A minibinder for acyl carrier protein AcpXL

The target is acyl carrier protein AcpXL from Pseudomonadota.

Target sequence: MSTTFDKVAKIIADTSEIDIDTITPESHTIDDLGIDSLDFLDIVFAIDKEFGIKVPLEKWTQEVNDGKASTDDYFVMKNLCAKIDALVAAKTA

Starting binder: SEEDEKIRKEVILFLIDAAKDLLRIAFENGLREFRRKVKRELKRMVRELEEELAKLGDAKEKYRKLEEFKEKVNKFVEEEMKEGEKLAKEKRNQ

Modelled complex:
């Protein structure tokens, strides 16, 4: 059984052509991996498909732009995975 | 400047909204080269806007350029949607 991290790391590596060995739970997808908003949109499509959810990227981006959240809250791998797990739990509750 | 940063934030949200359906179609149909082309062209348009804004001091002129950019992107996305749907159909028939 693969973890959420394992699945998301594979998605990022496959979608953005990033070496999976460089991806850790502490990796910042923007600052460490160099993924911009258009590239992240592709990753979101793959996440939506894998987990059967709808990641609200526009909402997350708006909150960061408004100063209501930091980029770390959504875009560090372990935090991203926690948000995905929460979305999955909310869907199946 | 403050106007430039506000415009940058608006551009990010605009691009996500304007391009998501086109990029989703390309993703779902495995159109990897088309998806890369669309992203490359959108990023080129952003760089052009940023260069134009750097030459302007007047906020009214900057927002006029932003509106021109949005119109250009919307037209590009509309045209590329037709091509993306065509390519998606061709791939499904292979």
């Amino acid at each position: 059984m693969s973890t959420t991290f394992d699945k998301v790391a594979k998605i990022i590596a496959d979608t953005s052509e990033i070496d999976i060995d460089t991806i850790t739970p502490e990796s910042h997808t923007i600052d460490d991996l160099g993924i911009d908003s258009l590239d992240f949109l592709d990753i979101v499509f793959a996440i939506d498909k894998e987990f059967g959810i709808k990641v609200p990227l526009e909402k997350w981006t708006q909150e960061v732009n408004d100063g209501k959240a930091s980029t770390d809250d959504y875009f560090v791998m372990k935090n991203l995975c926690a948000k995905i797990d929460a979305l999955v739990a909310a869907k199946t509750a | 400047s403050e106007e430039d940063e506000k415009i940058r934030k608006e551009v990010i949200l605009f691009l996500i909204d304007a391009a998501k359906d086109l990029l989703r179609i390309a993703f779902e149909n495995g159109l990897r080269e088309f998806r890369r082309k669309v992203k490359r062209e959108l990023k080129r348009m952003v760089r052009e806007l940023e260069e134009e804004l750097a030459k302007l001091g007047d906020a009214k002129e900057k927002y006029r350029k932003l509106e021109e950019f949005k119109e250009k992107v919307n037209k590009f996305v509309e045209e590329e949607m037709k091509e993306g749907e065509k390519l998606a159909k061709e791939k499904r028939n292979q």

Every structure and outcome here is a computed prediction, and none comes from measurement.

1. The first binder mutant is I16A+R32P+K39E. I16 rests against target L57, E58 and T61, R32 grazes target E17, and K39 touches target L38 and forms salt bridges with its D39 and D42. By the model, this mutant is less likely to bind. The pose shifts, A16 meets target F40 and L41, and E39 loses the bridges. A smaller side chain, a reversed charge and a proline within a helix could each contribute.

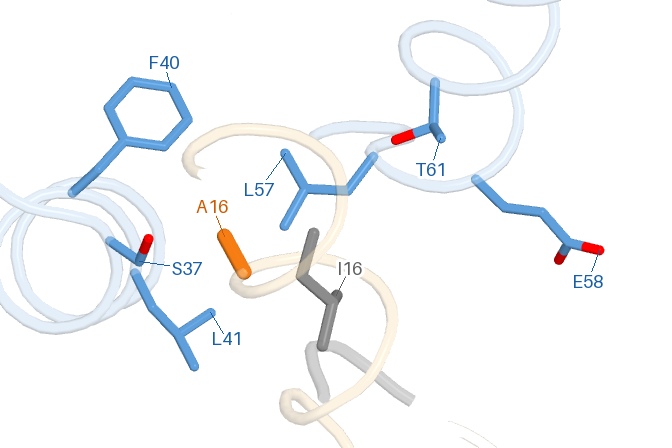
I16A near target F40, L41, L57 and T61, with the old side chain gray, the new one orange and target residues blue. Each close-up shows one of several predicted models, with close polar atoms joined by dashes; a bond that most other predictions lack is treated as absent in the text.

2. K9T+I16H+R24L alters the binder's first helix, where K9 hydrogen-bonds to target N65, I16 meets target L57, E58 and T61, and R24 lies against target F45. Binding is predicted to be less likely. T9 and L24 keep those partners, while H16 retains target L57 and hydrogen-bonds to the backbone of target S37. Its polar ring may suit this greasy patch poorly.

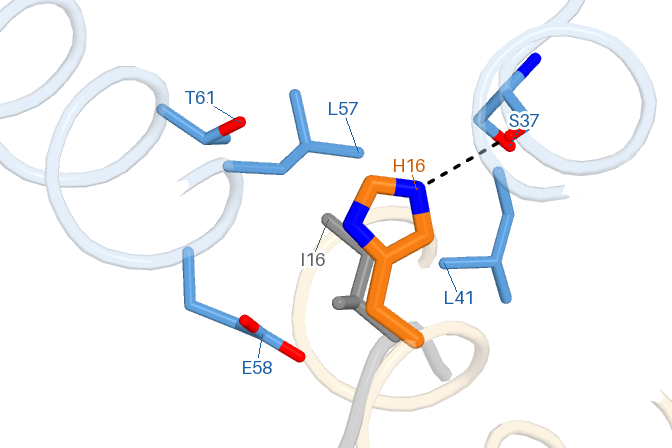
I16H beside target S37, L57 and T61.

3. K20A removes a lysine that forms a salt bridge with target E58. The model finds this mutant more likely to bind, and it becomes the best design so far. A20 only brushes target L41, F45 and L57. Binder K9 lets go of target N65, but R8 gains target D31 and I12 gains target I30 and F75. A small residue probably lets the helix settle differently.

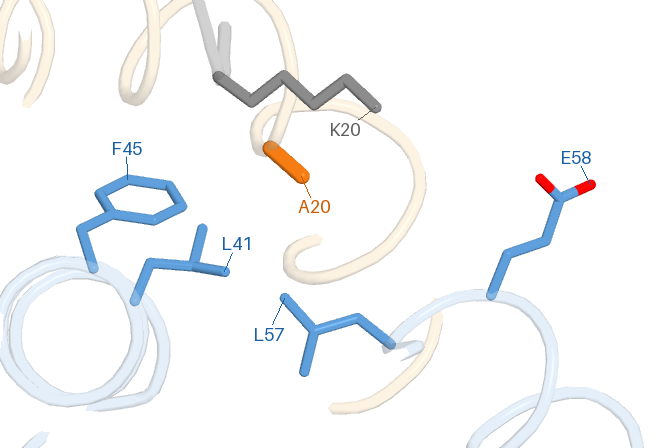
K20A near target L41, F45, L57 and E58.

4. L13D replaces a leucine nestled against target T61, V64 and T71. Binding becomes far less likely, by the model. D13 hydrogen-bonds to target T61, but the leucine's packing is gone, as are the contacts just gained by binder R8 and I12. Placing a charge against this partly nonpolar surface is probably costly.

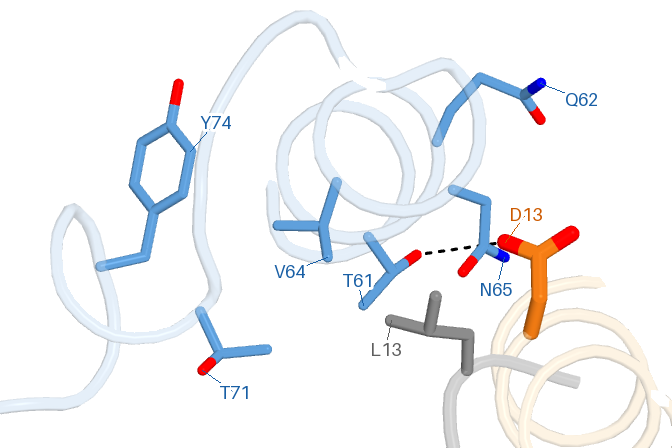
L13D beside target T61, V64 and T71.

5. F27S takes away a ring that lies against target F45 and A46. The mutant is about as likely to bind, by the model, and is not kept. S27 makes only slight contact with target F45, suggesting that the ring's packing adds little.

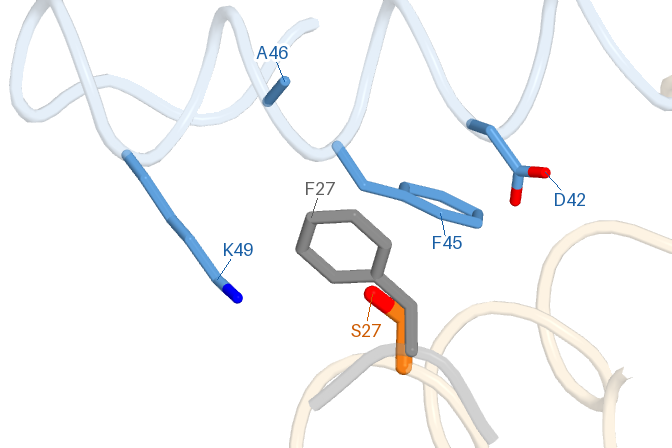
F27S beside target F45 and A46.

6. L13M+I16V+L42R changes three hydrophobic binder residues. On the target, L13 touches T61, V64 and T71; I16 touches S37, L57, T61 and F75; and L42 touches L38. The model rates this mutant far less likely to bind. It cannot place the binder reliably, so there are no contacts to explain the result.

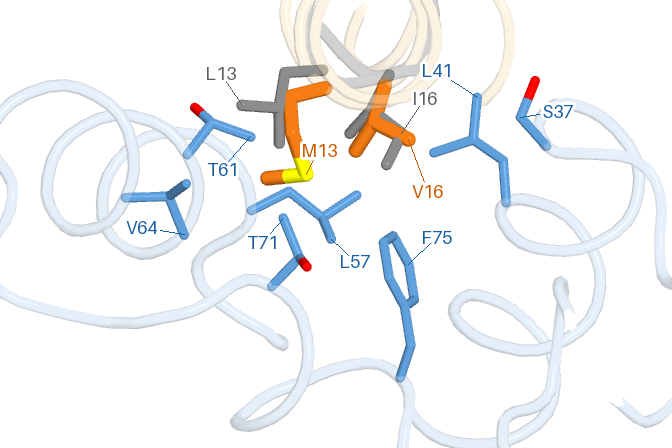
I16V and L13M with target L57, T61, V64 and F75.

7. Next is I12F+L13N+L23K. I12 sits against target I30, S37 and F75, L13 against target T61, V64 and T71, and L23 against target L38 and F45. The result is far less likely to bind, by the model. F12 trades target F75 for D36, N13 hydrogen-bonds to target N65, and K23 pairs with target D42. These polar links apparently cannot repay the lost packing and the broken salt bridges of binder R8 and R24.

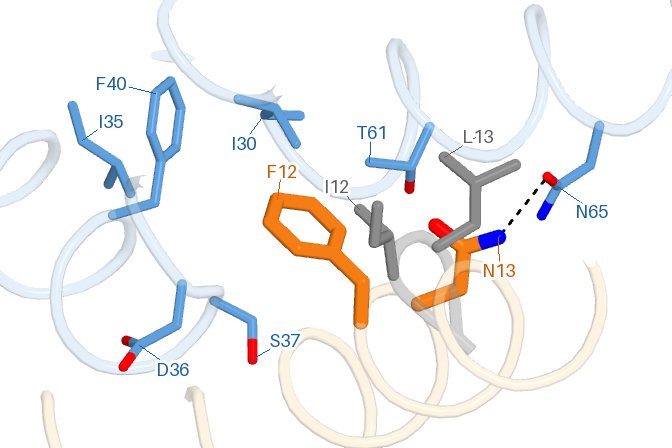
I12F and L13N near target I30, S37, T61 and N65.

8. In L15H+R24Y+R35K, the outgoing L15 skims target S37, L38 and L41, R24 touches target F45 and pairs with its D48, and R35 pairs with target D42. The prediction is that binding is less likely. H15 hydrogen-bonds to target S37 and K35 keeps its bridge, while Y24 holds only target F45. The lost bridge or the added polarity at 15 may be responsible.

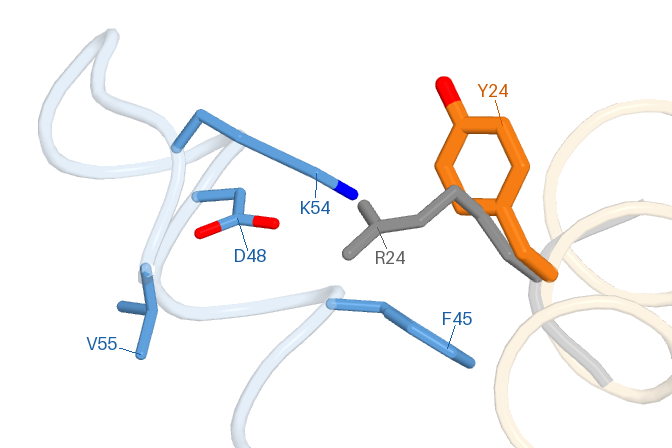
R24Y near target F45, D48 and K54.

9. I16N puts an amide where isoleucine contacts target S37, L57, T61 and F75. This makes binding far less likely in the model. N16 makes only glancing contacts, and binder R8 and I12 lose target D31 and F75, respectively. Hydrophobic bulk at 16 seems to seat this stretch of helix.

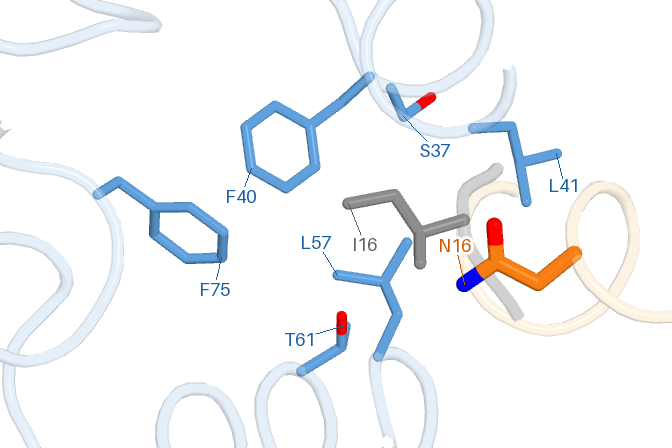
I16N among target S37, L57, T61 and F75.

10. D17G+A20V+K43D replaces D17, which hydrogen-bonds to target T61, the lightly engaged A20, and K43, which bridges to target D36 and D39. By the model, it is far less likely to bind. V20 makes fuller contact with target L41, F45, L57 and E58, but the hydrogen bond and bridges vanish. D43 probably faces repulsion, and glycine may loosen the helix.

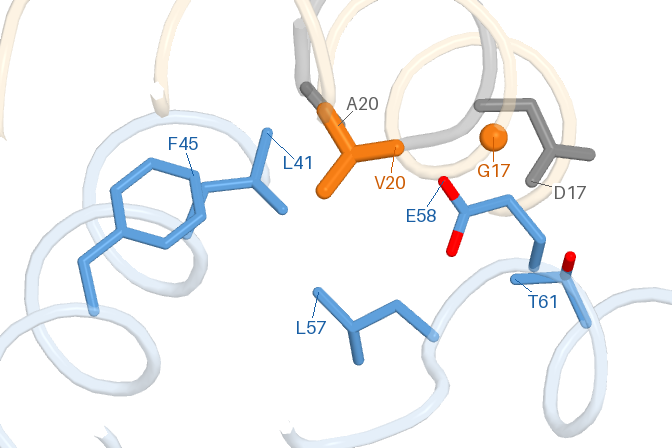
A20V and D17G near target L41, F45, E58 and T61.

11. D17A+R24E+F27Y affects the hydrogen bond from D17 to target T61, the bridge from R24 to target D48, and the contact of F27 with target F45 and A46. The modelled likelihood of binding is about the same, so the K20A design stays. A17 loses the bond, Y27 retains target F45, and E24 pairs with target K54. With both D48 and K54 nearby, the target may accept either charge here.

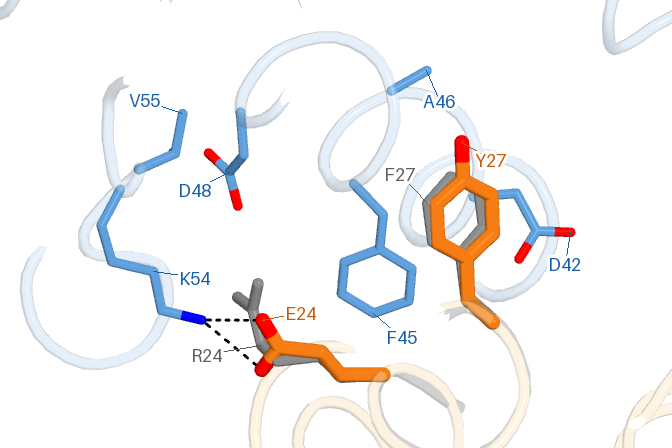
R24E and F27Y beside target F45, D48 and K54.

12. L13Y+L15Q+F27L changes L13, against target T61, V64 and T71, along with the loosely engaged L15 and the F27 ring beside target F45 and A46. The model judges binding far less likely. Y13 loses target T71, Q15 only skims target L38, and L27 keeps target F45. Binder I12 and I16 both leave target F75, perhaps because the bulky tyrosine props the helix away.

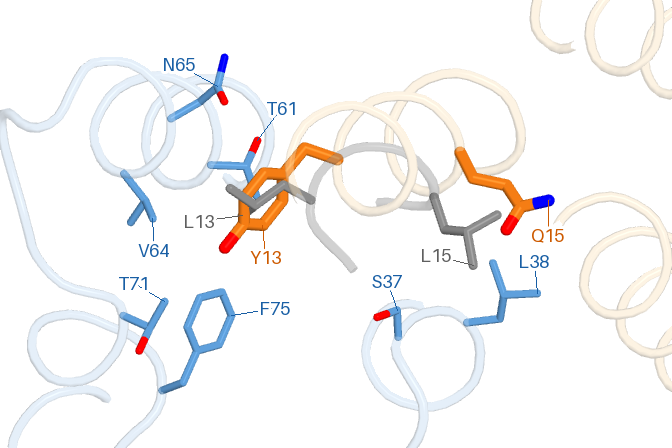
L13Y and L15Q near target L38, T61, V64 and F75.

13. I16V trims one carbon from the side chain touching target S37, L57, T61 and F75. The mutant is far less likely to bind, according to the model. V16 still meets target L57 and T61 but misses S37 and F75, so reach appears to matter as well as hydrophobicity.

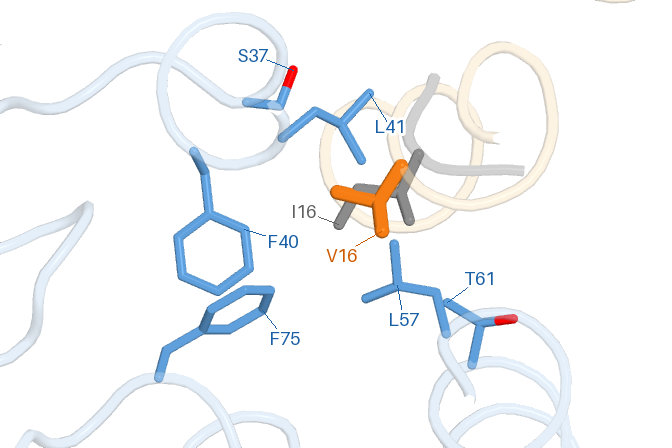
I16V among target S37, L57, T61 and F75.

14. In K9E+L13M+K43R, the old K9 hardly reaches target T71, L13 meets target T61, V64 and T71, and K43 touches target L38 and bridges to its D36 and D39. Binding is more likely, by the model, and all three substitutions carry forward. E9 hydrogen-bonds to target T71, M13 adds target F75, and R43 keeps the bridges. Binder I12 also gains a backbone hydrogen bond with target S37. A closer fit is plausible, though no single substitution can take the credit.

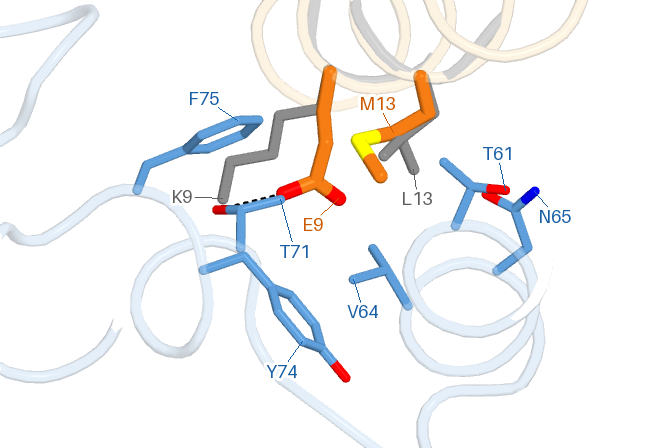
L13M and K9E near target T61, V64, T71 and F75.

15. R8K+M13Y+L15S replaces R8, paired with target D31; M13, against target T61, V64, T71 and F75; and L15, against target S37. This combination is predicted to be far less likely to bind. K8 loses the bridge, S15 makes little contact, and Y13 sits against target T61 and N65. Tyrosine again seems a poor fit at 13, although it has not been tried alone.

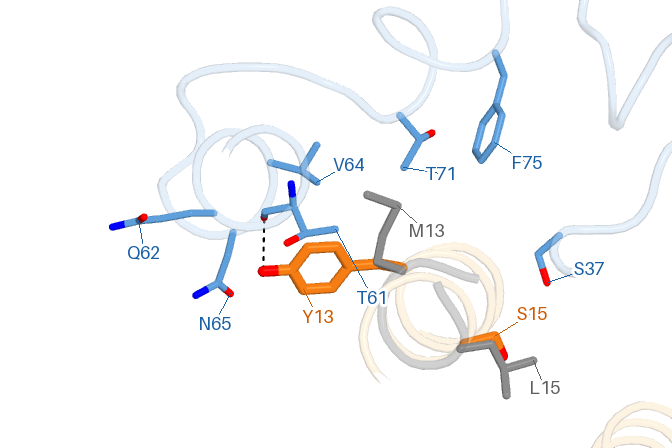
M13Y and L15S near target S37, T61, N65 and F75.

16. E9R+A20M+K39L changes E9, hydrogen-bonded to target T71; A20, just within reach of target L41, F45 and L57; and K39, bridged to target D39 and D42. In the model, binding is far less likely. M20 presses against target L41 and F45, but R9 loses the hydrogen bond and L39 keeps only target L38. Lost polar links and crowding at 20 are both plausible causes.

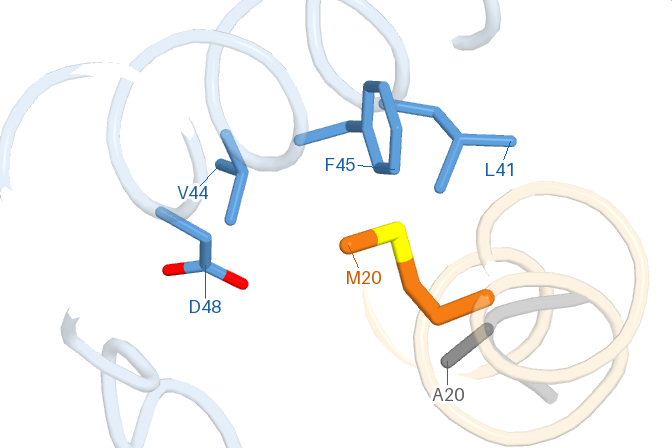
A20M near target L41 and F45, with the old binder laid onto the new pose.

17. I16V is now made in the best design so far, where I16 touches target S37, F40, T61 and F75. The model calls the mutant less likely to bind. V16 holds only target T61, so valine appears too short in this setting too.

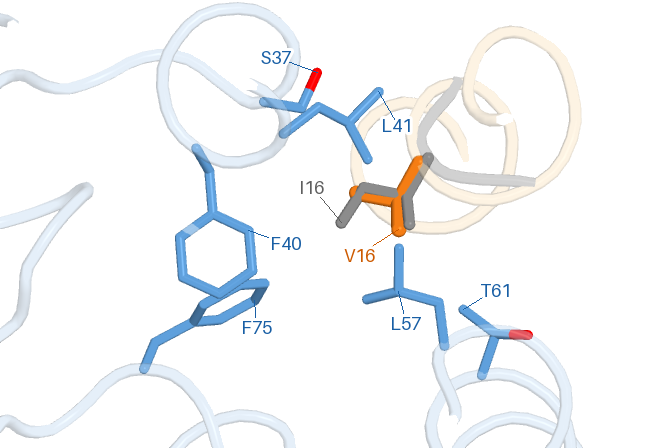
I16V among target S37, F40, T61 and F75.

18. M13L+L23I+E71K changes M13, against target T61, V64, T71 and F75; L23, against target F45; and binder E71, on the third helix with no lasting target contact. The mutant is more likely to bind, by the model, and becomes the best design so far. L13 gives up target F75, I23 adds target L41, and K71 stays out of the interface. The extra packing at 23 may help, but its effect is not isolated.

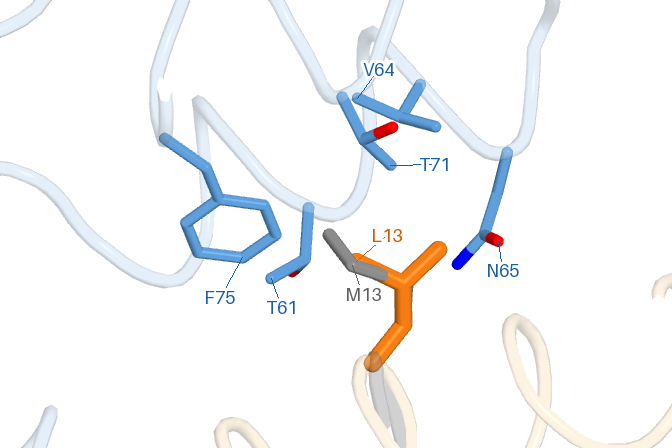
M13L beside target T61, V64, T71 and F75.

19. E9K+D17E+R43K replaces E9 and D17, hydrogen-bonded to target T71 and T61 respectively, and R43, bridged to target D36 and D39. Binding comes out less likely in the model. K43 keeps the bridges and adds target L38, but K9 has no stable partner and E17 touches target T61 without bonding to it. The missing hydrogen bonds are the likeliest explanation.

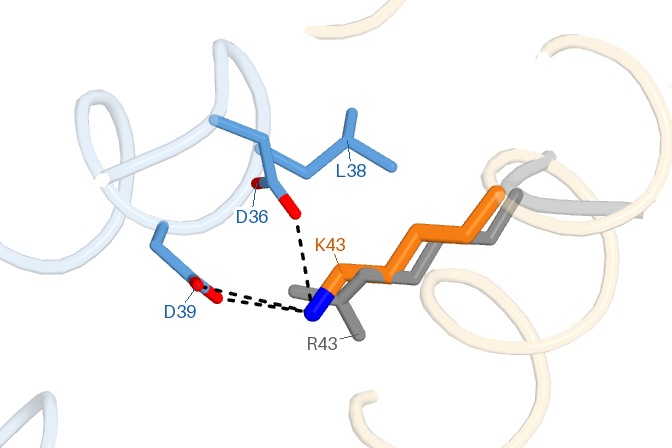
R43K beside target D36, L38 and D39.

The best design overall is mutant 18, which differs from the start by K9E+K20A+L23I+K43R+E71K. By the model it is far more likely to bind than the start, and its interface is predicted with confidence.

Final binder: SEEDEKIREEVILFLIDAAADLIRIAFENGLREFRRKVKRELRRMVRELEEELAKLGDAKEKYRKLEEFKKKVNKFVEEEMKEGEKLAKEKRNQ

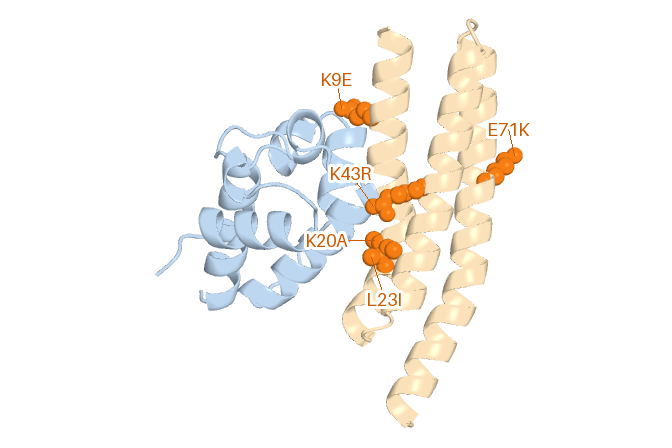
The final complex, with the target pale blue, the binder pale orange and side chains that differ from the start as orange spheres.

The predictions favor a hydrophobic ridge on the binder's first helix, with I12, L13 and I16 covering target I30, F40, L57, T61, V64 and F75. Position 16 prefers isoleucine to the shorter valine or polar asparagine. Position 13 accepts leucine or methionine, while aspartate fares badly, as do combinations containing asparagine or tyrosine. Alanine is favored over lysine at 20, and isoleucine at 23 reaches target L41 and F45. Position 27 is tolerant, and 24 appears to take either charge.

Around that ridge, the predictions favor positive side chains at binder positions 8, 35, 39 and 43, facing target D31, D36, D39 and D42, with binder L42 against target L38. Binder E9 and D17 add hydrogen bonds to target T71 and T61, though the latter bond seems dispensable. The main things to avoid are shrinking residue 16, putting polar groups on the ridge and, on the evidence of combined substitutions, removing positive charge opposite the target's aspartates.